The target is an HxlR family transcriptional regulator from Streptomyces.

Target sequence: MGCTRVLDMNTCGVTAAITVIDGKWKTSLLWLLEAGPQRPGELRRQLPGLSEKVLTEALRAMEADGLVHREVHDVLPLKTVYSLTAFGRELSELLAPLSDWGHRHMEKQAAS

Starting binder sequence: MTELERALRRKGVSPKEFEKWLRRAQRLIEKAVRNGFSPKTVQMIANMILFALMKFLKWVFSQ

The predicted pose of the binder on its target:
Amino acid sequence: MGCTRVLDMNTCGVTAAITVIDGKWKTSLLWLLEAGPQRPGELRRQLPGLSEKVLTEALRAMEADGLVHREVHDVLPLKTVYSLTAFGRELSELLAPLSDWGHRHMEKQAAS
Amino acid sequence: MTELERALRRKGVSPKEFEKWLRRAQRLIEKAVRNGFSPKTVQMIANMILFALMKFLKWVFSQ
């Protein structure tokens, strides 16, 4: 009777959770790309729990939204590199103070 | 209002700087609209900002 089908999972309270998760990973990716261009594998290793499928979907959506630029280096082996667009960097710079404040808190916990 | 300010100060965050951040966030969303981003893209940008803000506020109010 509950959300037992894949479609039901997407149409019950899961739709709200997917929206939050979508913002979570995209915000995290934006943050990581502030450091410079990175390959999908490098991004995935920095985000435990993020599947390759979800990573790819998030990066494609961010590319379509004009937040990241995708570059394919046609040199064997082929490699794809993502980087921030100008607007993506403005968004990253907006979010940086929140990260800096939280980072100070994490340093305190690590020092315990 | 006072509760948030006290929580921010306990975490070493200036309430005045946080208020300036909120204004910067609003201006960026307005810039996206002026730059002709679709309503869907503007909503996604806002969602990313709100997620980061919610995560930050959770930290601010944590013990």

Nothing was measured at the bench; all structures and effects on binding are a model's predictions.

The first variant combined p.Ala25Val, p.Phe37His, p.Ile49Ala and p.Phe51Ala in the binder, and predicted binding was far weaker. In helix 3, Ile49 had rested against target Leu91 and Leu94, and Phe51 against target Val20, Gly23, Lys24 and Thr27. The two alanines probably removed too much nonpolar surface, but the variant could not be placed reliably. The starting binder remained the working design.

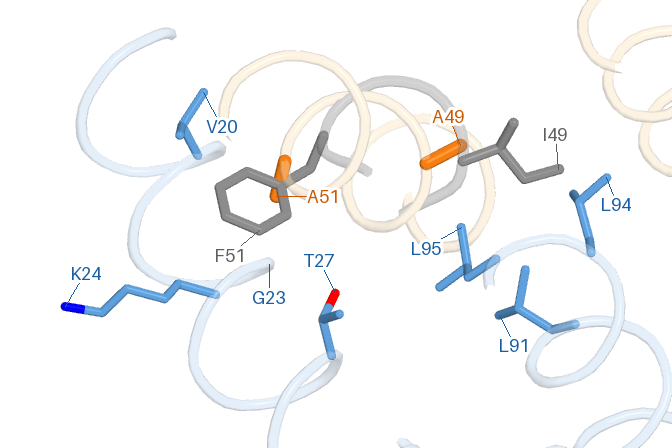
Replacements p.Phe51Ala and p.Ile49Ala, with old side chains gray, new ones orange, and target residues including Val20, Leu91 and Leu94 blue. Only one of the repeated predictions is pictured each time, with dashes for its possible hydrogen bonds; the discussion ignores those that don't recur across predictions.

Together, p.Lys31His, p.Met44Trp, p.Phe51Asn and p.Leu53Ile were predicted to be harmless, and were not kept. Binder Trp44 hydrogen-bonded to target Thr27 and the Gly23 backbone. Meanwhile, binder position 31 lost its salt bridge to target Glu90, and position 51 lost steady contact. Gains and losses may have cancelled.

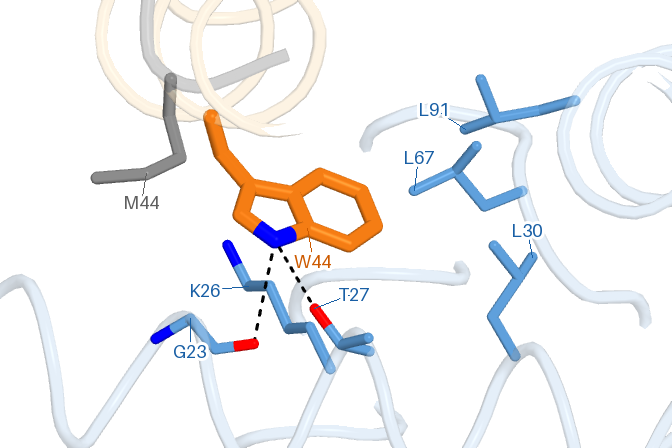
Replacement p.Met44Trp near target Gly23, Lys26 and Thr27, with the old binder laid onto the new pose.

On its own, p.Val13Ile left predicted binding about the same and was not adopted. Either side chain at this binder loop position met target Trp101, so the extra carbon apparently added little.

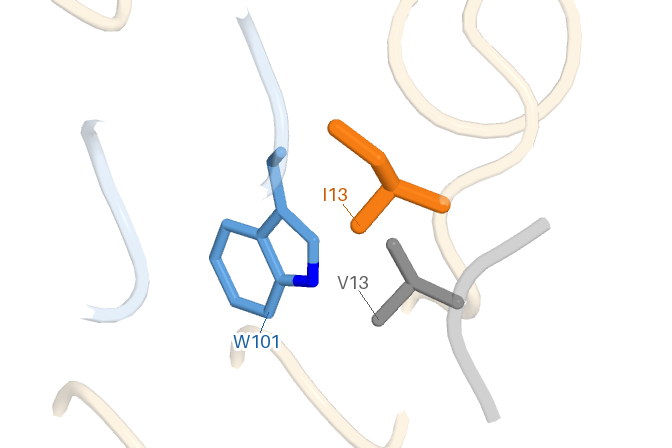
Replacement p.Val13Ile beside target Trp101.

The variant with p.Ile49His and p.Ser62Thr was a far poorer predicted binder and was set aside. Its placement was uncertain. Binder Ser62 had made no steady contact, so the likelier cause was a polar histidine where isoleucine had met target Leu91 and Leu94.

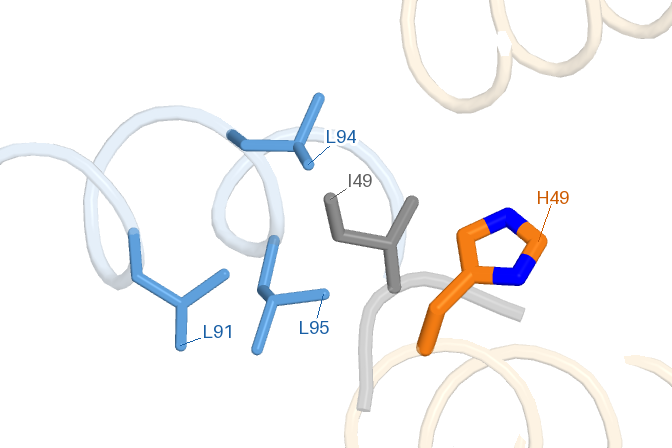
Replacement p.Ile49His with target Leu91, Leu94 and Leu95.

For p.Lys31Phe, p.Asn35Ile, p.Thr41Asn and p.Phe56Met, the predicted effect was strongly negative, and none was retained. The binder gave up the charge paired with target Glu90, the threonine hydrogen-bonded to target Asp65, and the ring lying against target Leu98 and Trp101. Without a dependable model of the complex, these costs could not be separated.

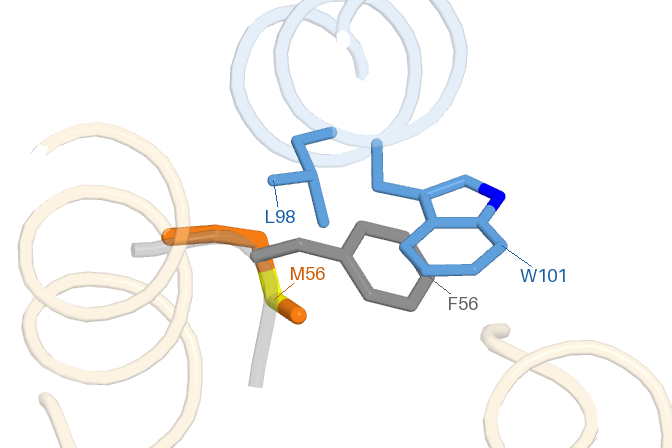
Replacement p.Phe56Met with target Leu98 and Trp101.

The single replacement p.Met44Thr was predicted to be helpful and entered the working design. In helix 3, methionine had leaned on target Lys26, whereas threonine only grazed that residue and target Asp65. Binder Ile45 gained contact with target Leu91. A shorter, polar side chain may suit these charged neighbours and let the helix settle.

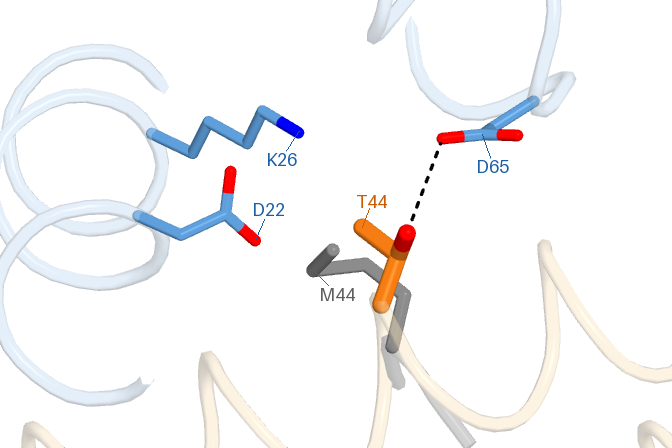
Replacement p.Met44Thr among target Asp22, Lys26 and Asp65.

With p.Trp21Met and p.Asn47His, predicted binding was weaker, so both were dropped. In helix 2, Met21 reached target Leu98 and Trp101 but lacked tryptophan's hydrogen bond to the target Leu94 backbone. Binder His47 lost asparagine's contact with target Thr19, and the neighbouring Met48 backbone lost its hydrogen bond to target Thr27. Either replacement could have been responsible.

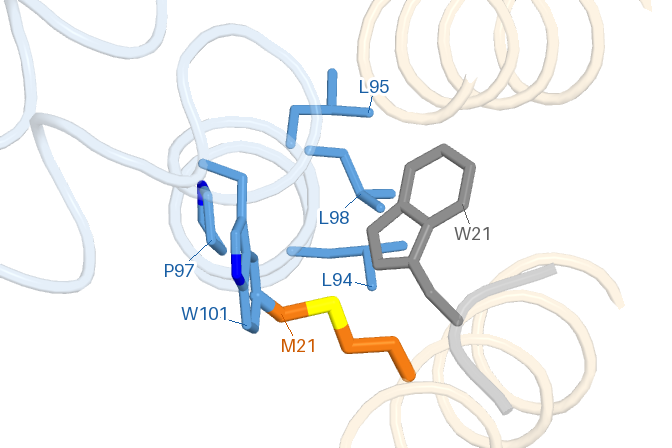
Replacement p.Trp21Met near target Leu94, Leu98 and Trp101.

A variant carrying p.Phe18Ile, p.Ala25Val, p.Lys31Arg and p.Phe37Pro was predicted to bind about as well as the working design, which stood unchanged. Binder Arg31 preserved the salt bridge to target Glu90, and loop position 37 traded target Phe87 for Asp65. Closer contact from binder Ile18 and Glu17 to target Trp101 may have offset the lost aromatic contact.

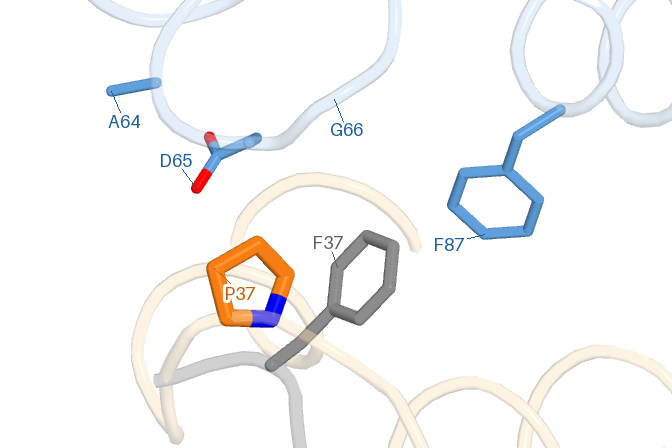
Replacement p.Phe37Pro with target Asp65, Gly66 and Phe87.

Pairing p.Met1Ser with p.Phe51Met gave a better predicted binder, and both were carried forward. Binder position 1 had no steady contact before or after, which points to position 51 without proving it. Methionine there kept target Val20 and Gly23 but released Lys24 and Thr27. A flexible chain might fit more easily, though the reduced contacts did not explain the gain.

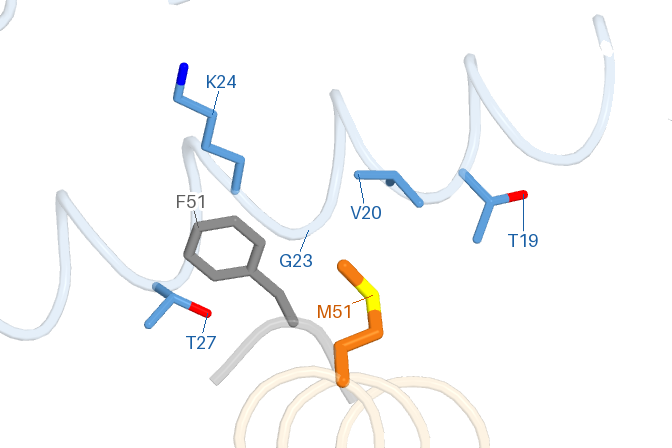
Replacement p.Phe51Met near target Val20, Gly23, Lys24 and Thr27.

Tried alone, p.Trp21Ile was predicted to be harmless, and the working design stayed as it was. Isoleucine gave up the hydrogen bond to the target Leu94 backbone but lay against target Pro97, Leu98 and Trp101, while binder Leu53 also reached Leu98. That hydrogen bond therefore seemed dispensable, given suitable nonpolar contact.

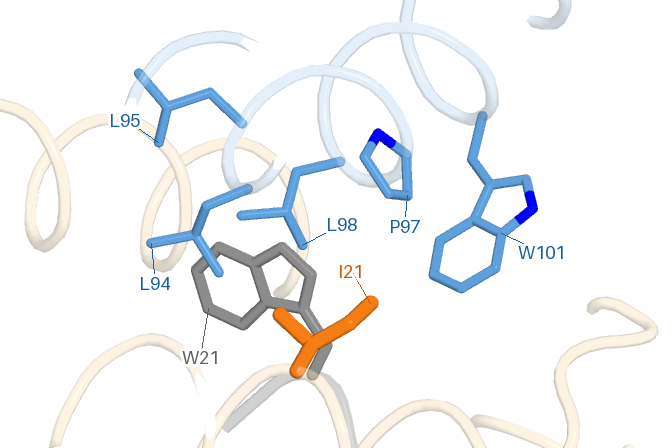
Replacement p.Trp21Ile with target Leu94, Pro97, Leu98 and Trp101.

The combination of p.Trp21Phe and p.Ile49Phe was predicted to be very harmful and was discarded. Binder Phe21 kept tryptophan's nonpolar partners, losing the apparently dispensable hydrogen bond. Suspicion thus fell on binder Phe49, which touched target Leu94 and Leu95 instead of Leu91 and Leu94. Shape, as well as hydrophobicity, probably mattered there.

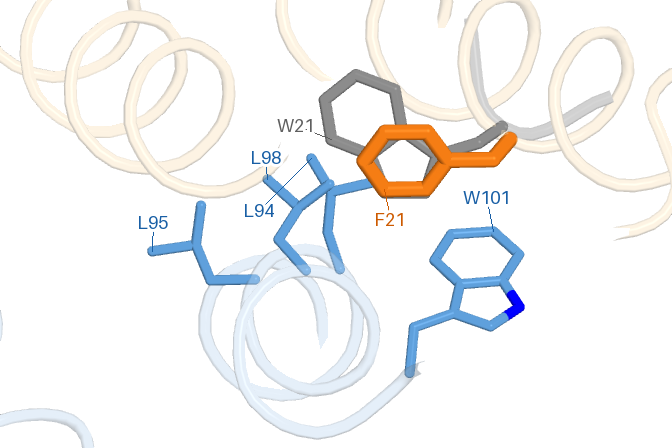
Replacement p.Trp21Phe beside target Leu94, Leu98 and Trp101.

Predicted binding was much weaker with p.Lys31Asn, p.Ile49Glu, p.Met51Lys and p.Phe56Leu, none of which was kept. No reliable arrangement emerged. Binder position 49 had faced target Leu91 and Leu94, and position 51 target Val20 and Gly23. Burying charges against such surfaces would probably be costly, since nothing there compensates for the water they must shed.

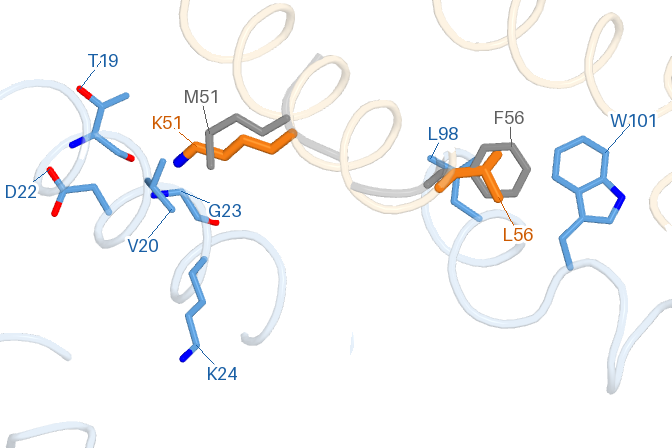
Replacements p.Met51Lys and p.Phe56Leu near target Val20, Gly23, Leu98 and Trp101, with the variant laid onto the earlier design's pose.

The predicted effect of p.Leu28Tyr with p.Asn35His was neutral, and neither was adopted. In helix 2, Tyr28 retained leucine's contacts with target Phe87, Glu90, Leu91 and Leu94 and added a hydrogen bond to the Phe87 backbone. The site apparently had room for a ring, but the extra bond brought no evident net benefit.

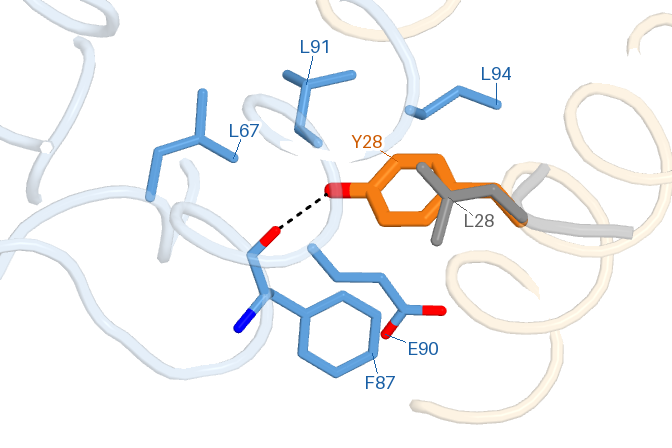
Replacement p.Leu28Tyr among target Phe87, Glu90, Leu91 and Leu94.

The variant combining p.Trp21Ile, p.Asn35Glu, p.Thr41Ala and p.Lys58Glu was predicted to bind better and became the working design. Binder Ile21 repeated its earlier contacts; since it had been neutral alone, the gain presumably involved the other replacements. Binder Ala41 still touched target Asp65 without threonine's hydrogen bond, while binder Thr44 and Phe37 gained contact with target Asp65 and Gly66, respectively. The smaller alanine may have allowed a closer fit, but it was never isolated. Both new glutamates made little or no contact.

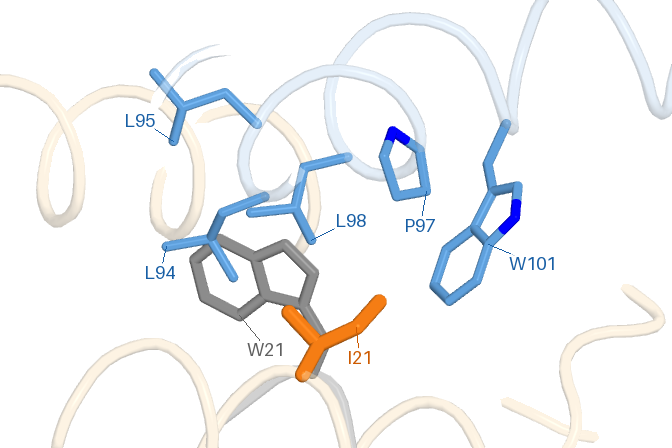
Replacement p.Trp21Ile near target Pro97, Leu98 and Trp101.

Introducing p.Phe18Asp, p.Ile21Thr, p.Leu28His and p.Ile49Ala produced a much poorer predicted binder, which was not taken further. The complex could not be modelled with confidence. The old side chains had lined a largely nonpolar target stretch from Phe87 to Trp101, and making them polar or smaller probably left it poorly covered.

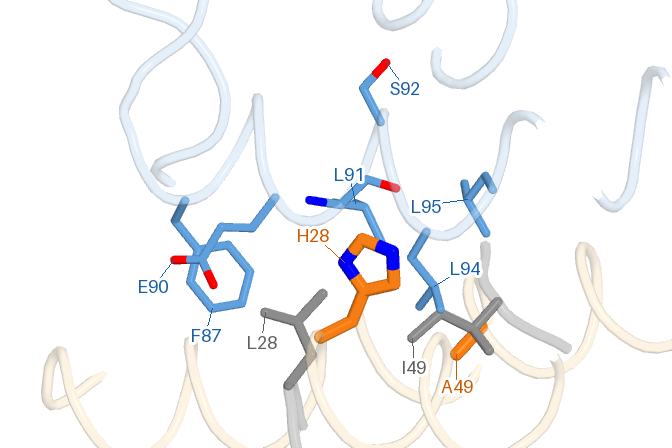
Replacements p.Leu28His and p.Ile49Ala near target Phe87, Leu91 and Leu94, with the variant laid onto the earlier design's pose.

With p.Leu28Val, p.Met48Tyr, p.Ala52Phe and p.Trp59Gln, the design was predicted to bind far worse, and the set was rejected. The binder shifted on the target. Its Tyr48 kept methionine's partners and its Phe52 reached target Ser99 as well as Leu98, but Gln59 met target Met106 in place of Trp101, Gly102 and His105. Added bulk in helix 3 and loss of the broad tryptophan ring were both plausible causes.

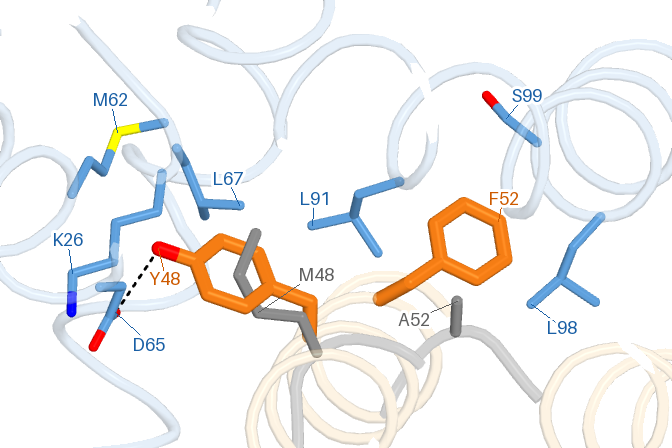
Replacements p.Met48Tyr and p.Ala52Phe with target Lys26, Leu67, Leu91, Leu98 and Ser99.

Jointly, p.Lys31Ile, p.Ala41Tyr, p.Met51Ile and p.Phe56Met were predicted to be very harmful and were not kept. The binder again lacked its partner for target Glu90 and its ring against target Leu98 and Trp101, and tyrosine may have crowded target Asp65. With its placement uncertain, no single cause could be assigned.

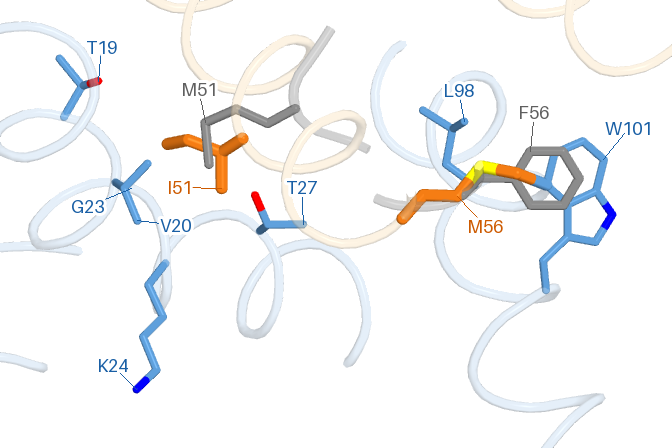
Replacements p.Met51Ile and p.Phe56Met with target Val20, Gly23, Leu98 and Trp101.

The best design overall carried p.Met1Ser, p.Trp21Ile, p.Asn35Glu, p.Thr41Ala, p.Met44Thr, p.Phe51Met and p.Lys58Glu. It was a far better predicted binder than the start, with a confidently modelled interface.

Final binder sequence: STELERALRRKGVSPKEFEKILRRAQRLIEKAVREGFSPKAVQTIANMILMALMKFLEWVFSQ

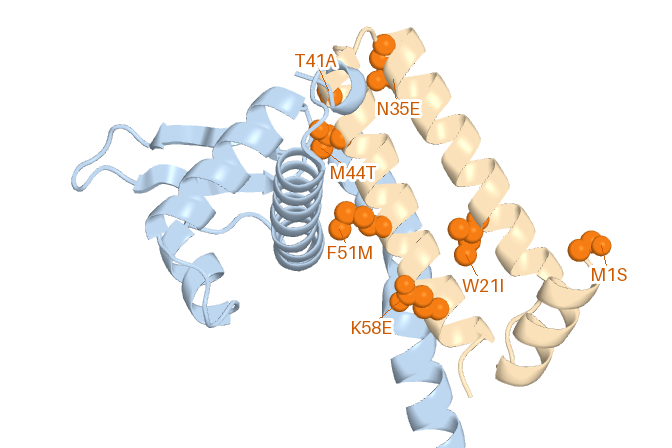
The whole final complex, with the target pale blue, the binder pale orange and side chains that differ from the start as orange spheres.

The predictions favored nonpolar coverage of target Phe87, Leu91, Leu94, Leu98 and Trp101, supplied chiefly by binder Ile21, Leu28, Phe37, Ile45, Met48, Ile49, Phe56 and Trp59. The case was strongest for a branched aliphatic residue at binder position 49, followed by an aromatic one at 56. Every variant altering either was predicted to bind far worse, although each also carried other replacements. Binder position 21 accepted isoleucine or tryptophan, and position 28 leucine or tyrosine.

Near target Asp65, the predictions favored small side chains at binder positions 41 and 44, although tryptophan at 44 was tolerated in one combination. They also leaned toward methionine at binder position 51, against target Val20 and Gly23. Lysine or arginine at binder position 31 maintained the salt bridge to target Glu90, though one variant lost it without net cost, and added hydrogen bonds did not ensure a gain. The changes to avoid, on these predictions, were polar, tiny or bulky residues at binder position 49, several polar replacements along the nonpolar face, and large rings at 48 and 52 combined with the loss of Trp59.